# Shaping a nanobody against a bacterial HPt domain

The target is an HPt domain-containing protein from Rhizobiales bacterium UBA3134, and the sequence used may represent just one of its domains. The site is a mostly helical surface with an adjoining loop.

Target sequence: MEYSMIELDVLDRNTFGDRQLRDEVLGLFRQQSLELMARLEATTSATDWKISAHKLKGSALGIGAQTVAQLAAQVEQAFFSDNLSSRDAALAPLRRAVEATNREISGLLA

Starting nanobody: EVQLVESGGGLVQAGGSLRLSCAASGFTFGPIVMTWYRQAPGKEREWVAAIKDDGETKYADSVKGRFTISRDNSKNTVYLQMNSLKPEDTAVYYCNVFLGRRGEIEGYYWGQGTQVTVSS

Structure prediction before any mutation:
């Protein structure tokens, strides 16, 4: 199986090769990324938008999810829009990357 | 509320030294892993060094032999001793912690960063 969303050498480095720790931090990311995506999709606040994107970026760096981290950084720097269609379009790449990453996490935890 | 406070950054000439600190507070279970990252303008955030709760350390190749990570568990503080500094070490340095104990992770937290500027 090929894991393309998570840099496994980065994940291993960050968890010291400790399999129990690795599995716990992966589970934490899966939970937190879903919560942060929901906040980005629902928020009416430019401040909450930036904070949520920033937190998602940091969590992704912790597990080696470079694509999520890069896309979250772009969302963090983007202008916030109250228009739901524009927001959905701006979040679509990040949403897809989070979903792909979480599928790989589910495979790793299986 | 979990708080991470970085300190010790500043301006230093090439060849000099700085000691960064990151104090963690407001948690139920202490830090399992404490890590330093850095980010230079226009670059991606770079992993620098990490220390586990049992004292095991790891370093990026670019800092091996120059930087030493250590922790004081009585103060829940991690340190980064940075020697032989180069202009390429100029960055904002961020502290990151996994808080918890084995079997129960409390959370994954980032500090605000402290600026290190190395002049040539």
């Amino acid at each position: 199986m090929e894991y393309s969303m998570i840099e496994l050498d980065v994940l291993d480095r960050n968890t010291f090769g400790d399999r129990q720790l690795r599995d716990e931090v992966l589970g934490l990311f899966r939970q937190q990324s879903l919560e942060l995506m929901a906040r980005l999709e629902a928020t009416t606040s430019a401040t909450d938008w930036k904070i949520s994107a920033h937190k998602l970026k940091g969590s992704a760096l912790g597990i080696g999810a470079q694509t999520v981290a890069q896309l979250a950084a772009q969302v963090e720097q983007a202008f916030f829009s109250d228009n739901l269609s524009s927001r959905d379009a701006a979040l679509a790449p990040l949403r897809r990357a989070v979903e792909a990453t979480n599928r790989e996490i589910s495979g790793l935890l299986a | 509320e979990v708080q991470l406070v970085e300190s010790g950054g500043g301006l230093v000439q090439a060849g000099g030294s700085l000691r960064l600190s990151c104090a963690a507070s407001g948690f139920t279970f202490g830090p399992i892993v404490m890590t330093w990252y850095r980010q230079a303008p226009g670059k991606e955030r770079e992993w620098v060094a990490a220390i586990k709760d049992d004292g095991e350390t790891k370093y990026a190749d670019s800092v091996k032999g120059r930087f030493t990570i250590s922790r004081d568990n009585s103060k829940n503080t991690v340190y980064l001793q940075m020697n032989s500094l180069k202009p390429e070490d100029t960055a904002v340095y961020y502290c990151n912690v996994f808080l918890g104990r084995r079997g129960e992770i409390e959370g994954y937290y980032w500090g605000q960063g402290t600026q290190v500027t190395v002049s040539s």

Residues are numbered sequentially along each chain, without an antibody numbering scheme. All structures and effects on binding are computational predictions, and none has been measured experimentally.

At the start, the nanobody's CDR1 and CDR2 loops gather around target F16, while CDR3 lies along target E24, V25, L28, S59 and G62. Its framework reaches target R13, N14 and G58. Every mutation is in the nanobody, and each variant is built from and compared with the baseline, the best design up to that point.

## CDR3 and the lysine of CDR2

What does E106→T + Y108→Q do in CDR3? The variant ranks better and becomes the baseline. Binder E106 has no stable contact, and threonine only grazes target L28. Binder Y108 lies against target S59 and G62 and hydrogen-bonds to the G62 backbone, whereas glutamine touches that area lightly. Binder I32 also leaves target L21. These thinner contacts do not explain the gain, and neither mutation can be credited alone.

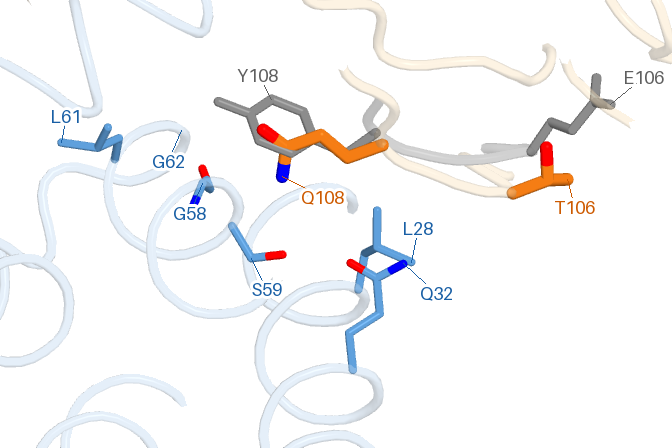
E106→T + Y108→Q near target L28, S59 and G62, with old side chains gray, new ones orange and target residues blue. These views use one predicted model apiece and draw its polar contacts as dashes; only those that persist from model to model count as bonds in the text.

How does K52→F in CDR2 + R102→K in CDR3 fare? It ranks far worse, and the model cannot place the nanobody reliably. In the baseline, binder K52 rests on target F16 and forms a salt bridge with target D18, while binder R102 has no lasting contact. Position 52 is therefore the likelier cause: a rigid ring may fit poorly where a flexible, charged chain sits. The pair does not prove this.

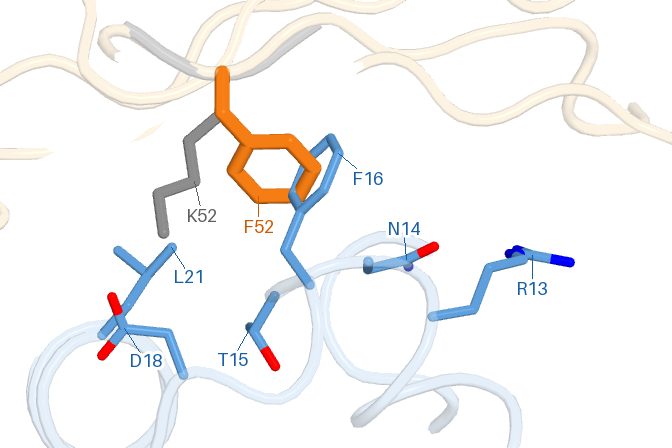
K52→F laid onto the earlier design's pose, near target F16, D18 and L21.

What about K52→E + G107→F? This pair is predicted to impair binding severely, again with no dependable pose. Glutamate would put a negative charge near target D18, and phenylalanine adds a ring to CDR3 where glycine merely brushes target L28. Either could be responsible.

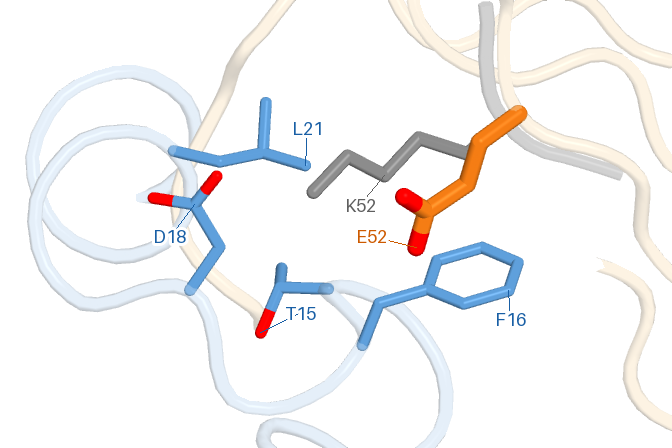
K52→E laid onto the earlier design's pose, near target F16, D18 and L21.

What follows from R102→L by itself? The modelled interaction gets weaker. Arginine has no persistent partner here, and leucine makes only a glancing contact with target E24. The nanobody shifts, bringing binder I32 onto target L21 and adding hydrogen bonds from binder K58 to the target F16 backbone and from binder Q108 to target N14. The new contacts do not account for the decline, though losing a positive charge near an acidic patch may contribute.

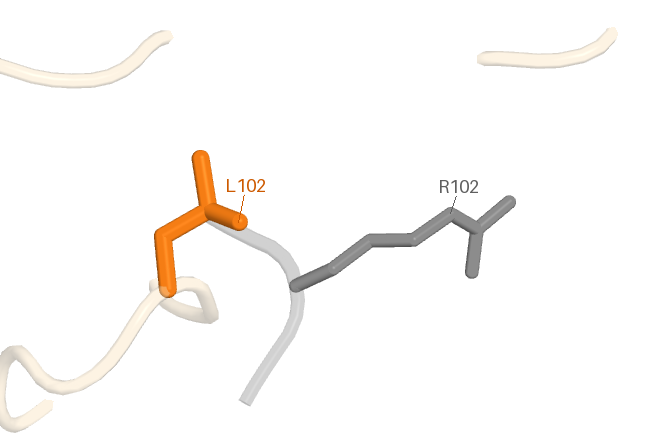
R102→L, with the old binder laid onto the new pose and no target residue close enough to draw.

## CDR2 beside target R13 and F16

How does the interface respond to K58→N? The modelled interface improves, and the mutation joins the baseline. Like lysine, asparagine sits against target F16, but it also hydrogen-bonds to the backbone of target R13. Elsewhere, binder T35 gains a hydrogen bond to target N14, and binder W110 settles against target L61. A short, neutral amide plausibly suits this spot because it reaches the backbone without bringing another positive charge near R13.

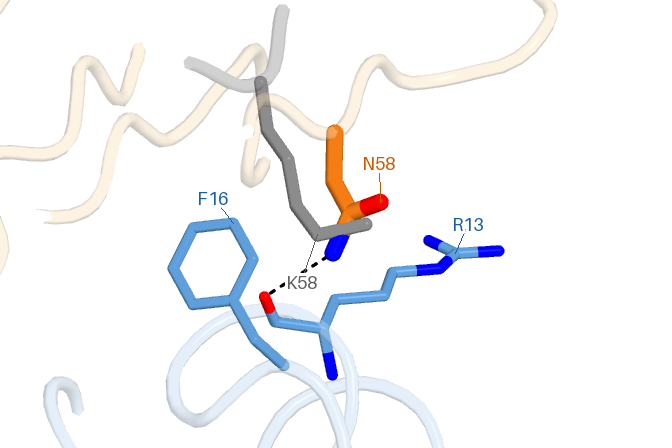
K58→N beside target R13 and F16.

## CDR3 along the target helices

What happens with Q108→E? The variant ranks worse. In the baseline, binder Q108 now hydrogen-bonds to the backbone of target S59. Glutamate instead lies against target H54 and K55, bonding to H54 through its own backbone, and the pose moves. Binder F98 and I105 gain packing, but binder T35 and Y37 lose their hydrogen bonds to target N14, and binder R45 leaves target L61. Glutamate cannot donate a hydrogen bond as glutamine can, which may be why the earlier arrangement gives way.

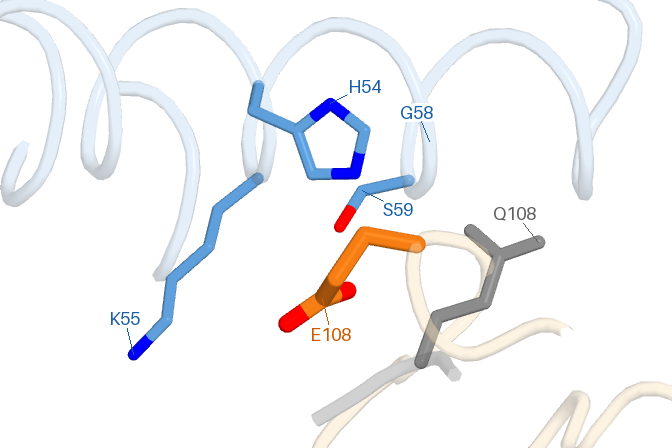
Q108→E near target H54, K55, G58 and S59, with the old binder laid onto the new pose.

Where does E104→N + G107→W leave the design? It is predicted to diminish binding. Position 104 goes from a light touch on target E24 to a backbone hydrogen bond with it, while the large tryptophan only skims target L28 and Q32. Binder Y37 switches its hydrogen bond from target N14 to the target L61 backbone, and binder I105 comes off target V25. The added bulk may disturb the loop, but the two effects cannot be separated.

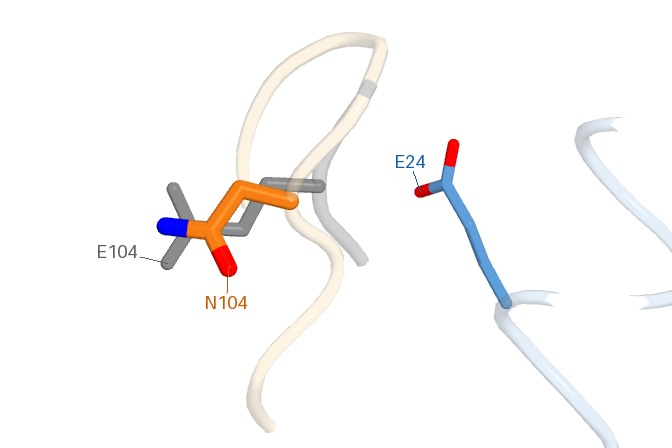
E104→N beside target E24.

How does G103→R + I105→V compare? The modelled interface deteriorates. In the baseline, the binder G103 backbone hydrogen-bonds to target E24, and binder I105 covers target L21, E24 and V25. Neither replacement keeps a stable contact, even though arginine could in principle pair with E24. Binder V33 moves from target F16 to L21, and binder W110 loses target L61. The shorter valine, the loss of glycine's flexibility, or both may loosen this stretch of CDR3.

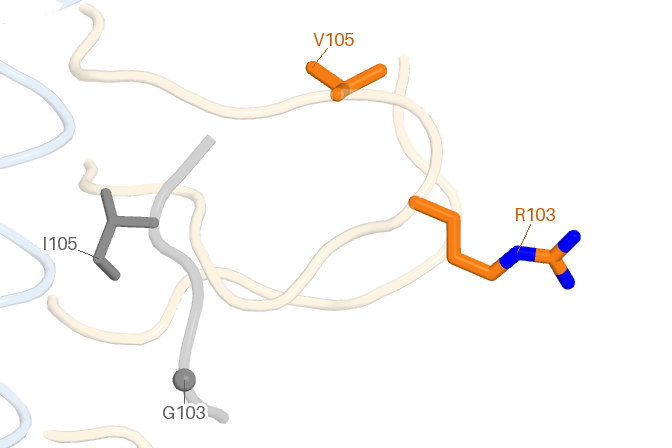
G103→R + I105→V, with the old binder laid onto the new pose and no target residue close enough to draw.

What does G107→F do alone? The modelled interaction gets much weaker. The ring finds a contact with target S59, but binder I105 trades target L21 for L28, and binder W110 loses its hydrogen bond to the target G58 backbone. All variants with an aromatic residue at 107 rank below their baselines, which suggests that glycine lets the loop seat its neighbors. It also means the earlier paired result cannot be pinned on K52→E.

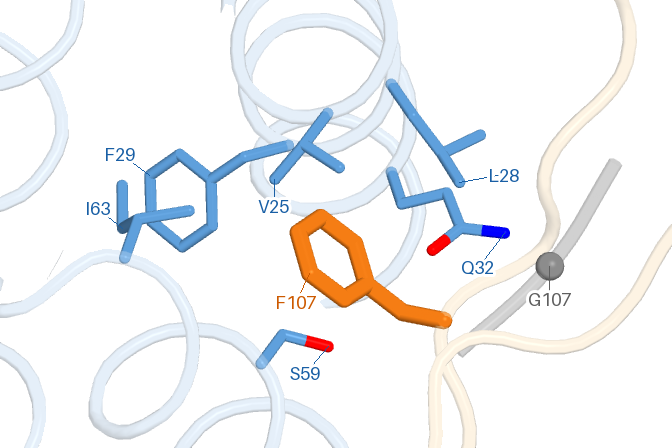
G107→F among target V25, L28, Q32 and S59.

## The three CDRs around target F16, L21 and G62

What comes of V33→I in CDR1 + F98→Y in CDR3? The pair is predicted to boost binding, and both mutations are carried forward. Position 33 exchanges target F16 for L21, a natural partner for isoleucine. Tyrosine keeps phenylalanine's packing on target V25 and L28 and adds a hydrogen bond to the target G62 backbone. Binder W47 gains contact with target V10 and N14.

These gains appear to outweigh the loss of binder I105's contact with target V25 and of the hydrogen bonds from binder Y37 and Q108 to target N14 and S59, respectively. This variant alone cannot divide the credit.

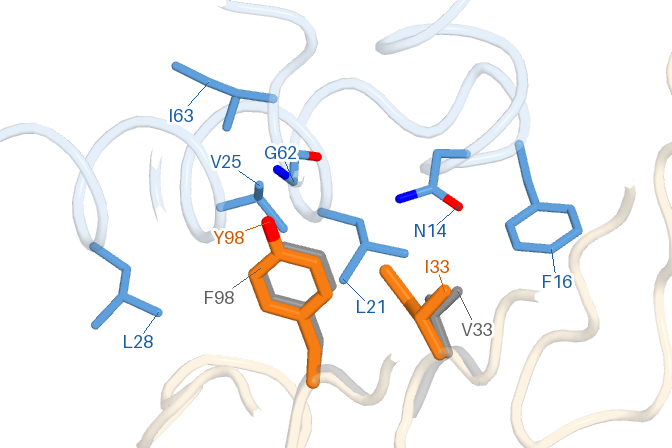
V33→I + F98→Y near target F16, L21, V25, L28 and G62.

What is the effect of E56→R in CDR2? The modelled interaction gets stronger, making this the new baseline. Both side chains lie on target F16, but arginine's flat, positive end may suit an aromatic ring and the acidic surroundings better. Binder E44 gains packing on target Q66, the binder I105 backbone bonds to target E24, and binder Q108 bonds to the target G58 backbone. The salt bridge between binder K52 and target D18 disappears, so it seems dispensable here.

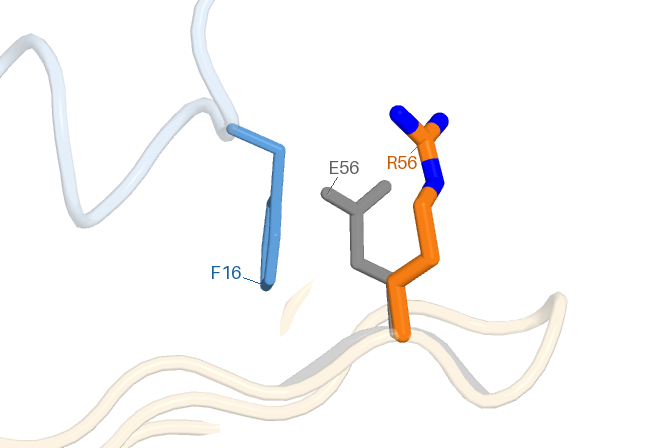
E56→R against target F16.

How does E104→G turn out? It ranks worse. Glutamate and glycine both just graze target E24, so the contacts offer no explanation. A second glycine next to binder G103 might make CDR3 too flexible.

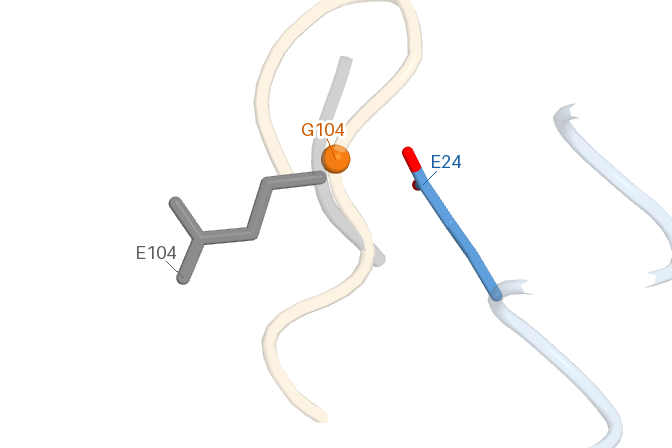
E104→G near target E24.

What does A50→Y do in CDR2? It is predicted to impair binding greatly, and no trustworthy pose emerges. Binder A50 fits against target N14 and F16 with just a methyl group. A tyrosine ring probably cannot occupy that space without pushing the partners apart.

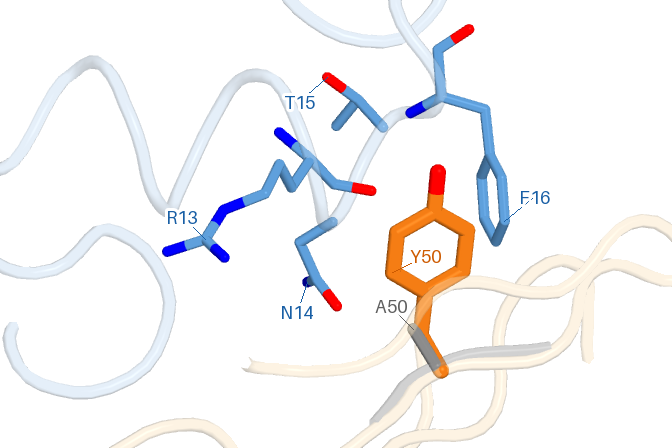
A50→Y laid onto the earlier design's pose, near target N14, T15 and F16.

And T57→D, also in CDR2? The variant ranks about the same, so the baseline keeps threonine. Either residue has only slight contact with target F16. Binder I33 picks up F16 while binder Q108 loses its bond to target G58, with no clear net effect.

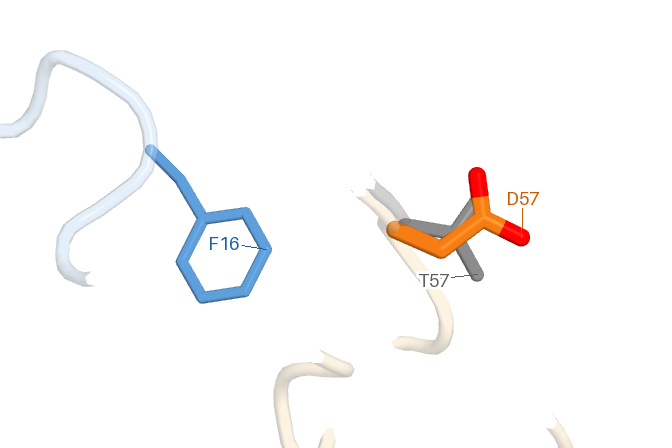
T57→D near target F16.

What happens when Y98→F restores the original residue? The modelled interface deteriorates. Phenylalanine touches target N14, V25 and G62, but the packing on L28 and the hydrogen bond to the G62 backbone are gone. Binder I105 loses its bond to target E24, and binder E44 leaves both target Q66 and the like-charged E7. This single mutation isolates the tyrosine hydroxyl as useful, probably because it anchors the ring. The separate value of binder I33 remains unknown.

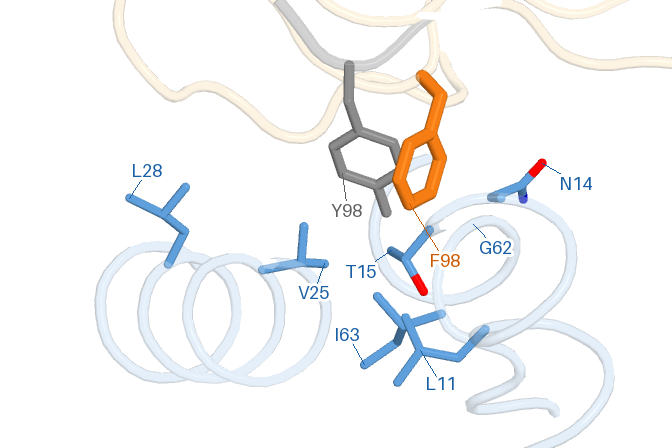
Y98→F among target N14, V25, L28 and G62.

How does I33→M + I105→L perform? It ranks far worse. Methionine reaches target F16 as well as L21. Leucine spreads over target E24, V25 and L28, giving up isoleucine's contact with L21 and its backbone bond to E24. Binder R56 gains a salt bridge with target D18 and binder G103 bonds to E24, but binder W47 loses target V10 and binder A50 loses target N14. Shape seems to matter even among hydrophobic residues, although either mutation could be the cause.

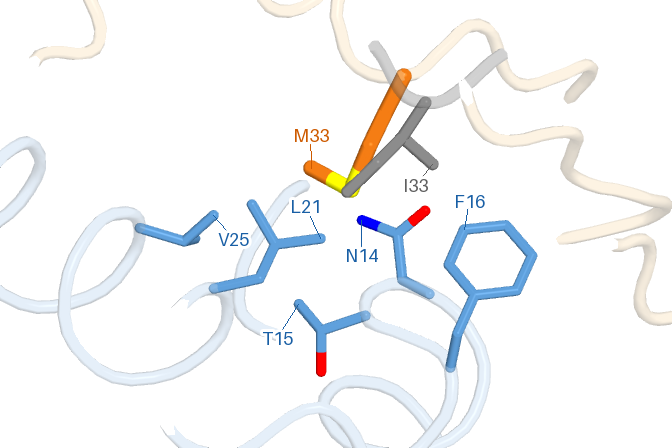
I33→M near target F16, L21 and V25.

## What this target wants from a binder

The best design overall is the E56→R variant, which carries V33→I + E56→R + K58→N + F98→Y + E106→T + Y108→Q. It ranks far better than the starting nanobody, and its interface is predicted with confidence.

Final nanobody: EVQLVESGGGLVQAGGSLRLSCAASGFTFGPIIMTWYRQAPGKEREWVAAIKDDGRTNYADSVKGRFTISRDNSKNTVYLQMNSLKPEDTAVYYCNVYLGRRGEITGQYWGQGTQVTVSS

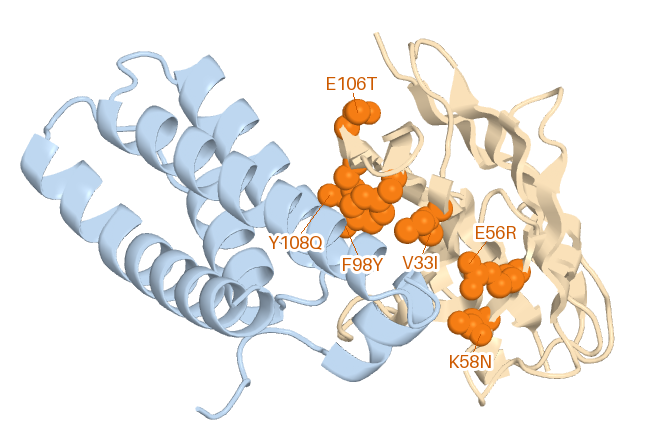
The final complex, with the target pale blue, the binder pale orange and side chains that differ from the start as orange spheres.

Around target R13, N14 and F16, the predictions favor a small residue at binder 50, arginine at 56 and a neutral amide at 58 that can reach the target backbone. Binder T35 and W47 hydrogen-bond to target N14. Lysine is the best-supported choice at 52, though its replacements appear only in pairs.

Along the helices, they favor tyrosine at binder 98, with its ring on target V25 and L28 and its hydroxyl available to the G62 backbone. Isoleucines at binder 33 and 105 cover target L21, although neither is tested alone. Binder Q108 and W110 hydrogen-bond to the target G58 backbone, and W110 also rests on target L61.

The predictions argue against aromatic bulk at binder 50 or 107, a negative charge at 108, leucine at 102 and glycine at 104. Overall, they favor side chains that fit the existing pose and pair with the target's exposed backbone over those that add contacts while displacing their neighbors.